Mutating a nanobody against a Paenibacillus STAS/SEC14 domain-containing protein

Target sequence (possibly a single domain of the protein): MSSNTVIEIDKAKKVVHAVLDGFPAPDAAAKTLQNYNNIVGGIDAKEYSLLIDCAKMGVFQPESVPALEKLFKLYMETGFKHVVFVNPTNTVAAMQLRRIARGVQGFTGQFVDSAEKAWEVCAK

Starting nanobody (VHH): QVQLQESGGGLVQAGGSLRLSCAASGNNFSKHIMGWYRQAPGKEREFVAAILLNILEIYADSVKGRFTISRDNAKNTVYLQMNSLKPEDTAVYYCASDIEDYWGQGTQVTVSS

The site lay on the target's helices and comprised P26, D27, A29, A30, K31, L33, Q34 and N37, together with A67, K70, L71, K73, L74 and E77. The nanobody's CDR2 reached across both groups, while CDR1, CDR3 and framework residue F47 met the first. Residues are numbered sequentially along each chain, not by an antibody scheme.

All structures here were predicted, and the binding outcomes were computed from them rather than measured. Each trial mutated the nanobody of the incumbent, the best design so far, and was compared with it.

Trial 1. I55->F, in CDR2, made predicted binding stronger. Like the isoleucine, the phenylalanine lay against target K70, K73, L74 and E77, although binder L56 lost contact with target L71. A broad ring probably covered the leucine and the hydrocarbon stems of the charged residues more fully. F55 was carried forward.

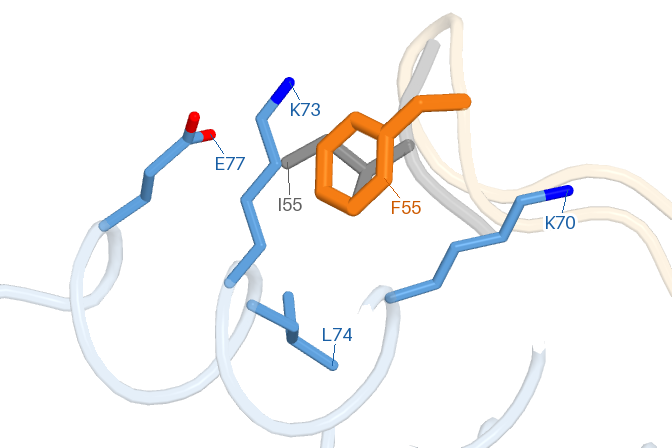
I55->F beside target K70, K73, L74 and E77, with the old side chain in gray, the new in orange and target residues in blue. Here and below, any dashes link polar atoms that lie close in one sampled model; the discussion ignores those that don't recur across predictions.

Trial 2. With L52->V and L56->H in CDR2 and I99->M in CDR3, the design ranked far lower. No reliable binding arrangement emerged. Both leucines had rested on target L33 and L74, so shortening one and making the other polar may have disrupted a hydrophobic core. The mutation at 99, near target Q34, could also have contributed.

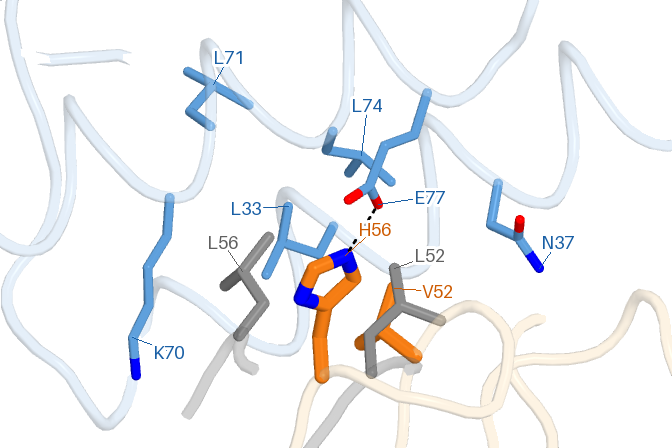
L56->H and L52->V near target L33, K70, L71 and L74.

Trial 3. I33->M in CDR1, paired with F55->Y, was predicted to improve binding. The flexible methionine kept target L33 and Q34 and also reached A30. The tyrosine added hydrogen bonds to target E77 and the backbone of L74. Meanwhile, binder L52 lost target L74, and binder E57 lost its salt bridge to target K70. Either mutation could have supplied the gain, and both entered the incumbent.

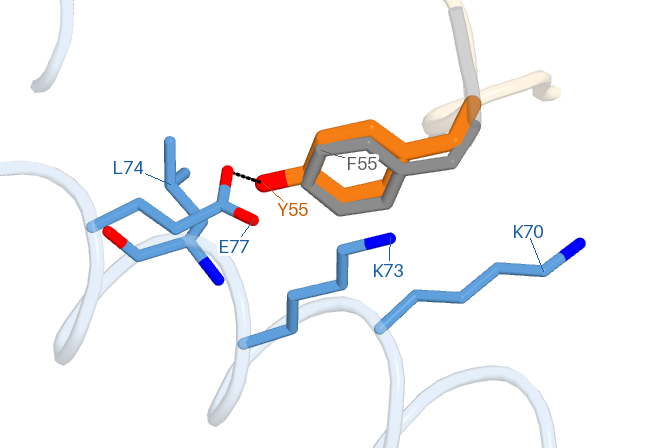
F55->Y among target K70, K73, L74 and E77.

Trial 4. Computed binding went down sharply with L53->K in CDR2. The leucine had only grazed target L74 and E77. The lysine appeared in a different binding pose, contacting target Q61 and forming a salt bridge with E63. Those new contacts did not translate into a better design, and the old ones leave the size of the loss unexplained.

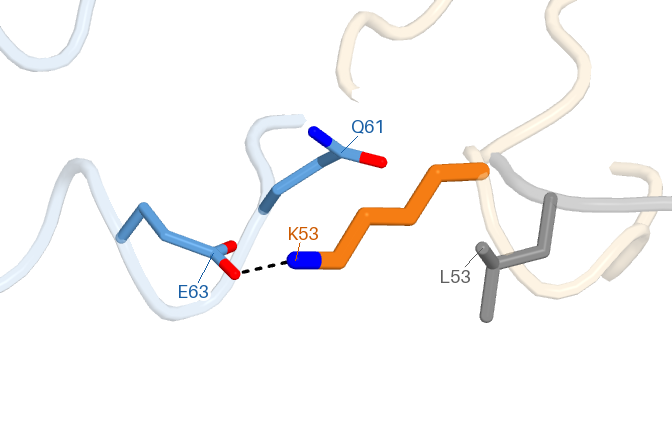
L53->K near target Q61 and E63, with the old binder laid onto the new pose.

Trial 5. L56->V alone made predicted binding much weaker. The leucine had touched target L33, K70 and L74, whereas the variant could not be placed with confidence. Valine is also hydrophobic, but it is shorter and branches next to the backbone, so it probably could not span the two helices.

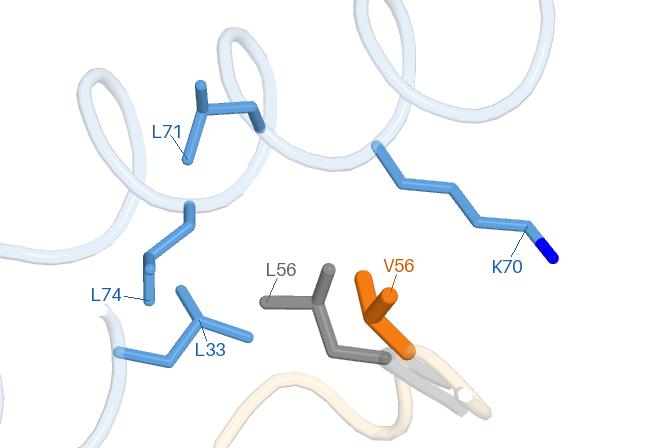
L56->V by target L33, K70, L71 and L74, with the variant laid onto the earlier design's pose.

Trial 6. Y55->V and L56->F in CDR2, with D98->N in CDR3, ranked far below the incumbent. F56 added target L71 to its contacts, and N98 made a backbone hydrogen bond with target Q34. V55, however, gave up the tyrosine's packing and hydrogen bonds and merely brushed target E77, while binder I99 lost target A30. Uncovering the surface beneath 55 was a plausible cause, though it was not isolated.

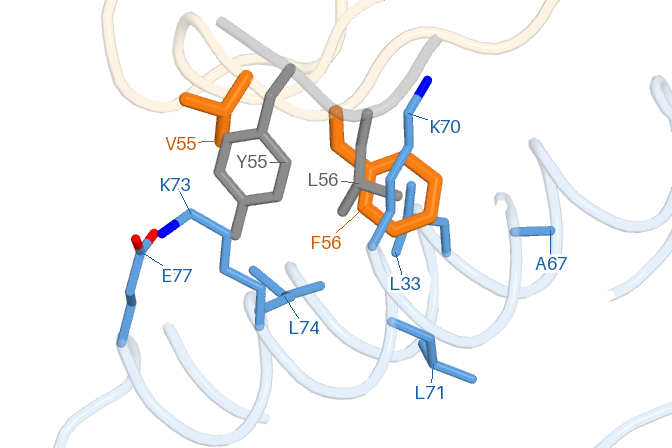
L56->F and Y55->V against target L33, K70, L71, K73, L74 and E77.

Trial 7. The combination of Y55->M, I58->L and D98->H was predicted to impair binding severely. M55 retained target K73 and L74 but neither K70 nor the hydrogen bonds. In CDR2, L58 kept target A29, A30 and L33 but lost P26, and H98 hardly reached target Q34. The interface thinned at all three positions, so no one mutation could be blamed.

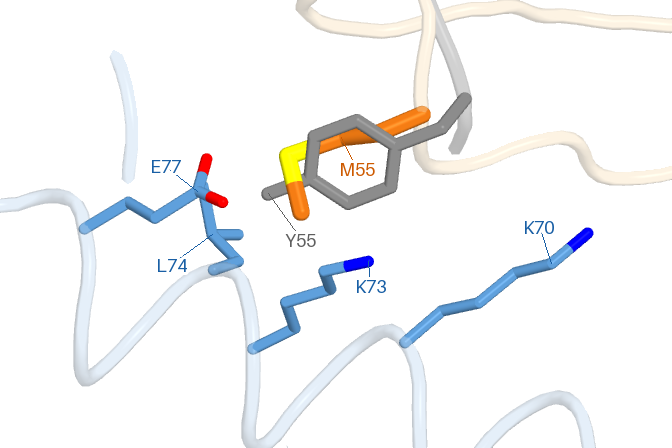
Y55->M beside target K70, K73, L74 and E77.

Trial 8. Computed binding went up with Y55->F, L56->F and I99->V. F55 gave up the hydrogen bonds but lay against target K70, K73, L74 and E77. F56 added target L71 to L33, K70 and L74, and V99 exchanged target A30 for K31 while keeping Q34. Binder L52 regained target L74 and binder E57 made a backbone hydrogen bond with target K70, though binder E100 lost its salt bridge to target K31. Fuller hydrophobic packing may have outweighed the lost polar bonds. All three mutations were kept, their separate effects unknown.

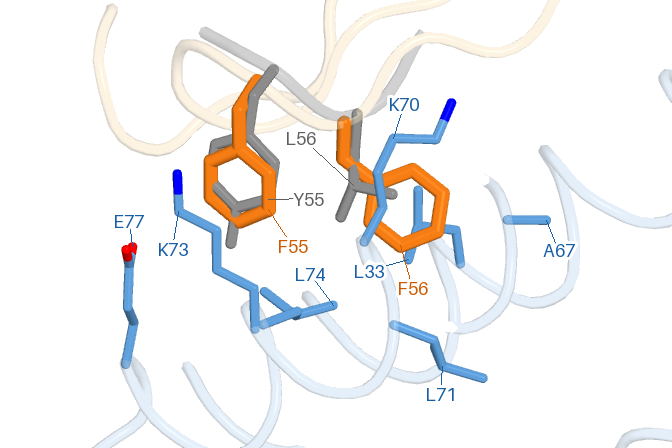
Y55->F and L56->F with target L33, A67, K70, L71, K73, L74 and E77.

Trial 9. L52->T was predicted to impair binding greatly. The leucine had nestled against target L33, N37 and L74, and with threonine no dependable complex was found. This single mutation suggested that a short, polar side chain was a poor match for the two target leucines.

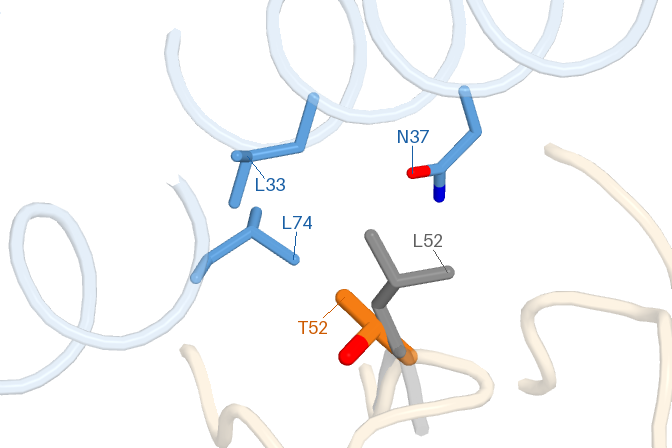
L52->T near target L33, N37 and L74.

Trial 10. H32->Y in CDR1, F56->W and D98->V together ranked much lower. The variant's placement was uncertain. H32 had only skimmed target N37 and D98 had touched target Q34, but F56 had fitted among target L33, K70, L71 and L74. Tryptophan may have been too bulky there, although the other mutations clouded that reading.

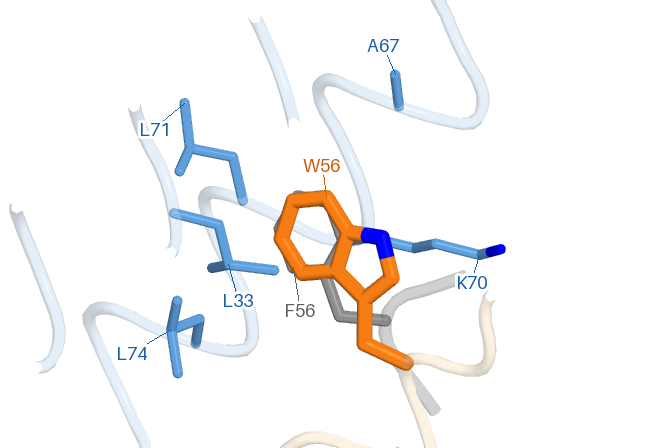
F56->W among target L33, A67, K70, L71 and L74.

Trial 11. After F55->I, predicted binding was far weaker. Isoleucine touched the same target residues, K70, K73, L74 and E77, while binder E57 lost its backbone hydrogen bond with target K70. The contacts alone did not account for so large a drop. Together with trial 1, however, this isolated a preference for the ring over isoleucine in two backgrounds.

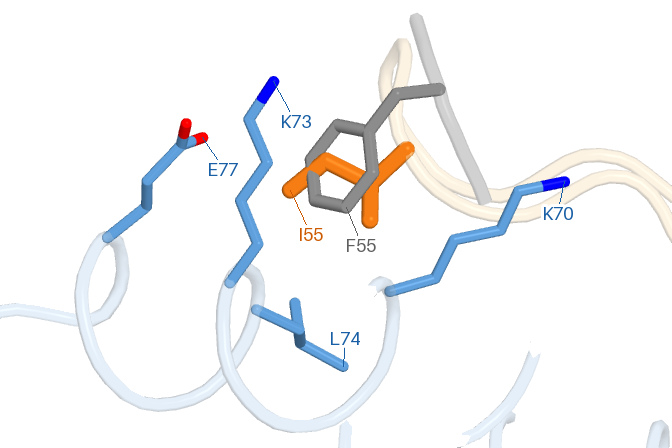
F55->I against target K70, K73, L74 and E77.

Trial 12. L52->V, F55->Y and the CDR3 mutation E100->Q sent computed binding steeply down. V52 held target L33 but lost N37 and L74. Y55 recovered its hydrogen bonds to target L74 and E77, while binder E57 lost its bond to target K70. Q100 removed a negative charge near target D27 but found no stable partner. Since tyrosine had been accommodated in trial 3, the shortened residue 52 was a likelier culprit.

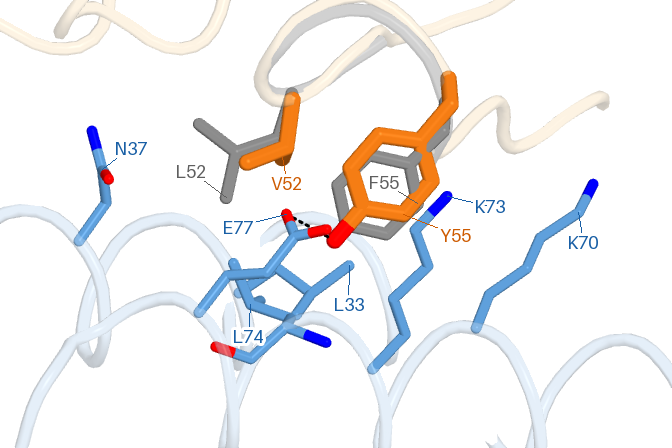
F55->Y and L52->V with target L33, N37, K70, K73, L74 and E77.

Trial 13. A design carrying F55->Q, Y59->I and D98->Q ranked well below the incumbent. Q55 kept only a glancing contact with target K70, and Q98 scarcely met target Q34. CDR2 residue 59 remained marginal to target P26. Binder E57 regained its salt bridge with target K70, which apparently could not make up for the lost packing.

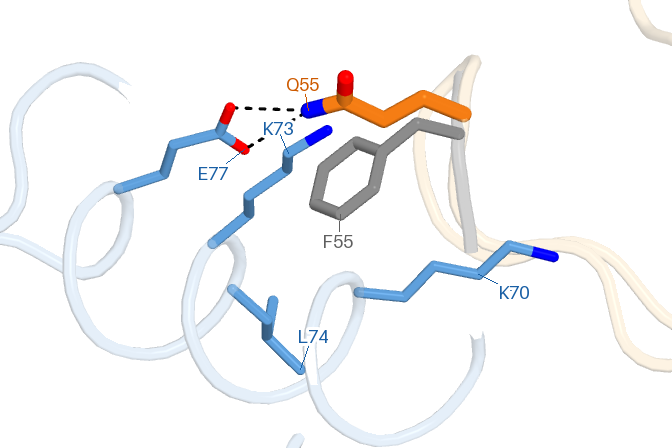
F55->Q near target K70, K73, L74 and E77.

Trial 14. Predicted binding was much weaker with F55->D, I58->P and E100->S. No trustworthy pose was obtained. Aspartate replaced the ring with a negative charge where target E77 had been a neighbor. Proline may have distorted CDR2 where I58 had covered target P26, A29 and A30. Any relief from removing the charge near target D27 could not be seen.

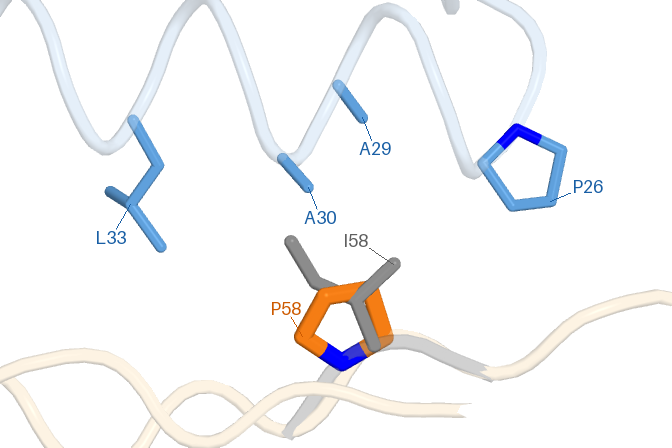
I58->P by target P26, A29, A30 and L33, with the variant laid onto the earlier design's pose.

Trial 15. F56->V on its own caused computed binding to go down heavily. The ring had joined target L33 to K70, L71 and L74, and without it the model settled on no convincing arrangement. As in trial 5, valine seemed too short to fill this space.

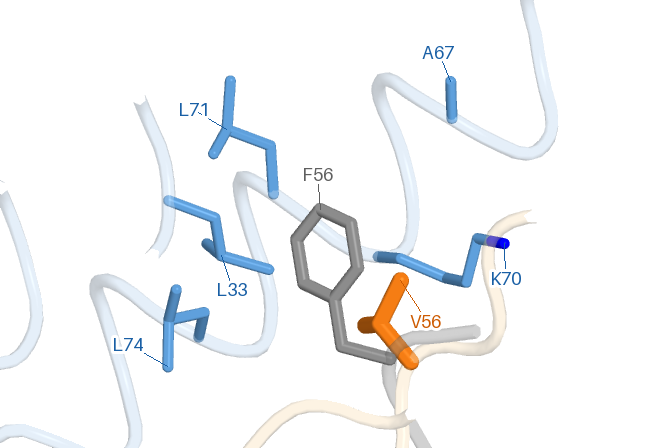
F56->V near target L33, K70, L71 and L74, with the variant laid onto the earlier design's pose.

Trial 16. M33->F with F55->V was predicted to impair binding markedly. The pair yielded no well-defined complex. A rigid ring may have fitted poorly where methionine had lain along target A30, L33 and Q34. Yet valine at 55 had already accompanied a large loss, so phenylalanine at 33 could not be judged separately.

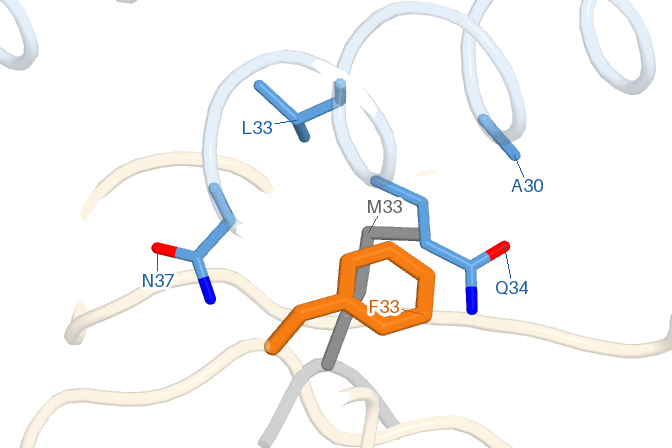
M33->F beside target A30, L33, Q34 and N37.

Trial 17. The design ranked far lower after L52->W and Y59->G. Its position on the target was unresolved. Tryptophan may have crowded the space that leucine had occupied by target L33, N37 and L74. Y59 had made little contact with target P26, but glycine could have loosened the nanobody's own backbone.

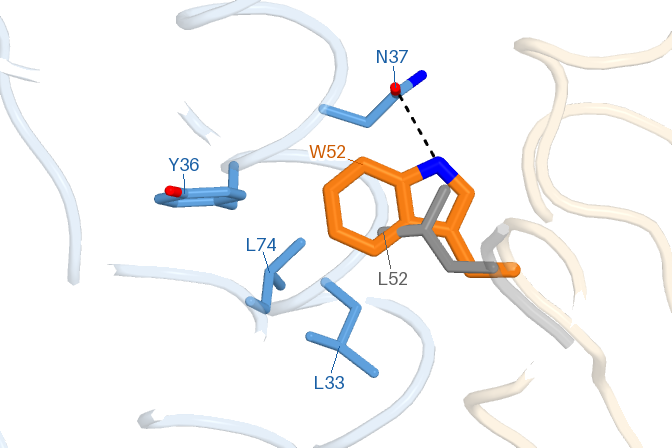
L52->W near target L33, Y36, N37 and L74.

Trial 18. F55->V, F56->L and V99->D left predicted binding far weaker. L56 preserved the phenylalanine's partners, but V55 held only target K73, and D99 lost target K31 and Q34. Binder L52 lost target L33, and binder E57 its bond to target K70. Binder D98 gained hydrogen bonds with target Q34 and N37, seemingly too little to replace the packing.

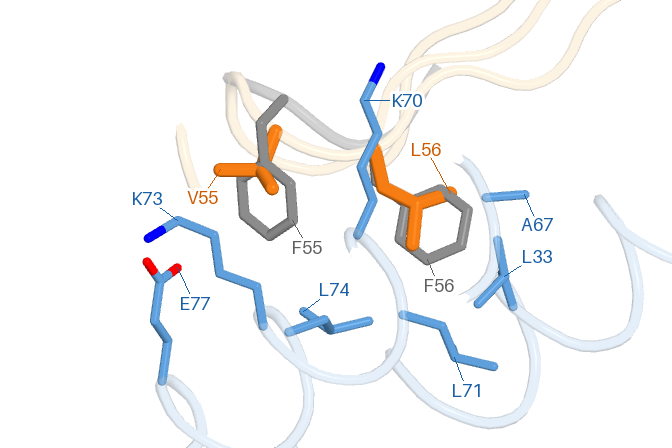
F56->L and F55->V with target L33, K70, L71, K73, L74 and E77.

Trial 19. With F55->L, E57->T and D98->S, computed binding went down substantially. L55 touched only target K73, and binder L52 lost target L74. T57 lacked the backbone hydrogen bond and barely met target K70, while S98 made little contact with target Q34. Hydrophobicity alone again seemed insufficient at 55, though the blame was shared.

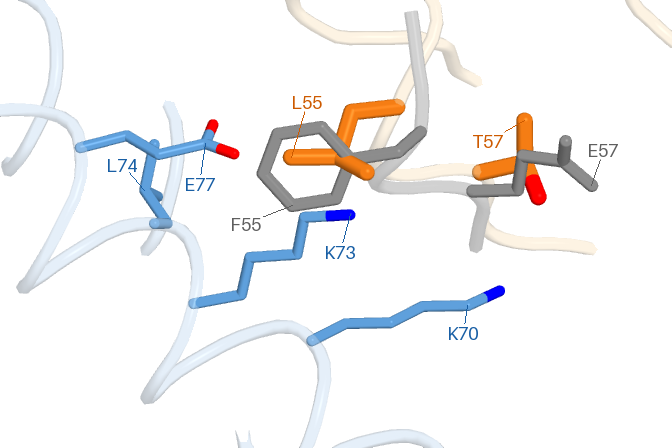
F55->L and E57->T near target K70, K73, L74 and E77.

The best design overall came from trial 8. It carried I33->M, I55->F, L56->F and I99->V, ranked far higher than the start, and had a confidently predicted interface.

Final nanobody: QVQLQESGGGLVQAGGSLRLSCAASGNNFSKHMMGWYRQAPGKEREFVAAILLNFFEIYADSVKGRFTISRDNAKNTVYLQMNSLKPEDTAVYYCASDVEDYWGQGTQVTVSS

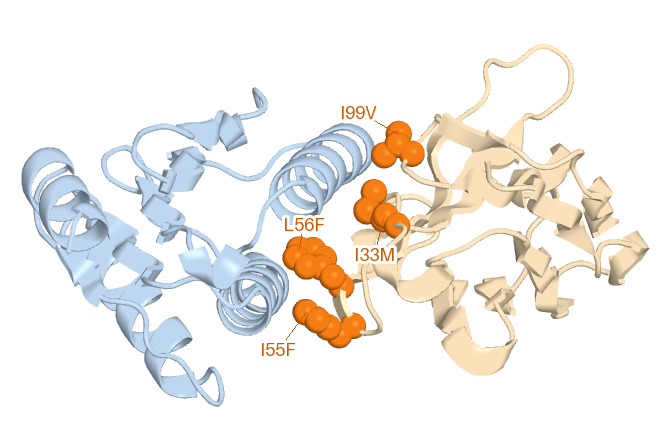
The final complex, with the target in pale blue, the binder in pale orange and side chains that differ from the start as orange spheres.

For this target, the predictions favored a closely fitted hydrophobic CDR2. Binder position 55 did best with an aromatic ring over target K70, K73, L74 and E77: phenylalanine in the best design, or tyrosine in an earlier incumbent. Position 56 suited phenylalanine or leucine, long enough to bridge target L33 and L74. Position 52 favored leucine against those same residues, since every smaller or larger replacement occurred in a much lower-ranked design.

Around that core, the best design placed M33 on target A30, L33 and Q34, F47 and I58 around target P26 and A30, and V99 on target K31 and Q34. Binder D98 touched target Q34, and binder K31 and E57 made backbone hydrogen bonds with target N37 and K70, respectively. None of these was tested alone, and the effect of leaving binder E100 near the like-charged target D27 remained unknown.

The predictions argued most directly against threonine at 52, lysine at 53, isoleucine at 55 and valine at 56. Less directly, they disfavored other nonaromatic residues at 55, tryptophan at 52 or 56, and giving up close packing for an added hydrogen bond or salt bridge.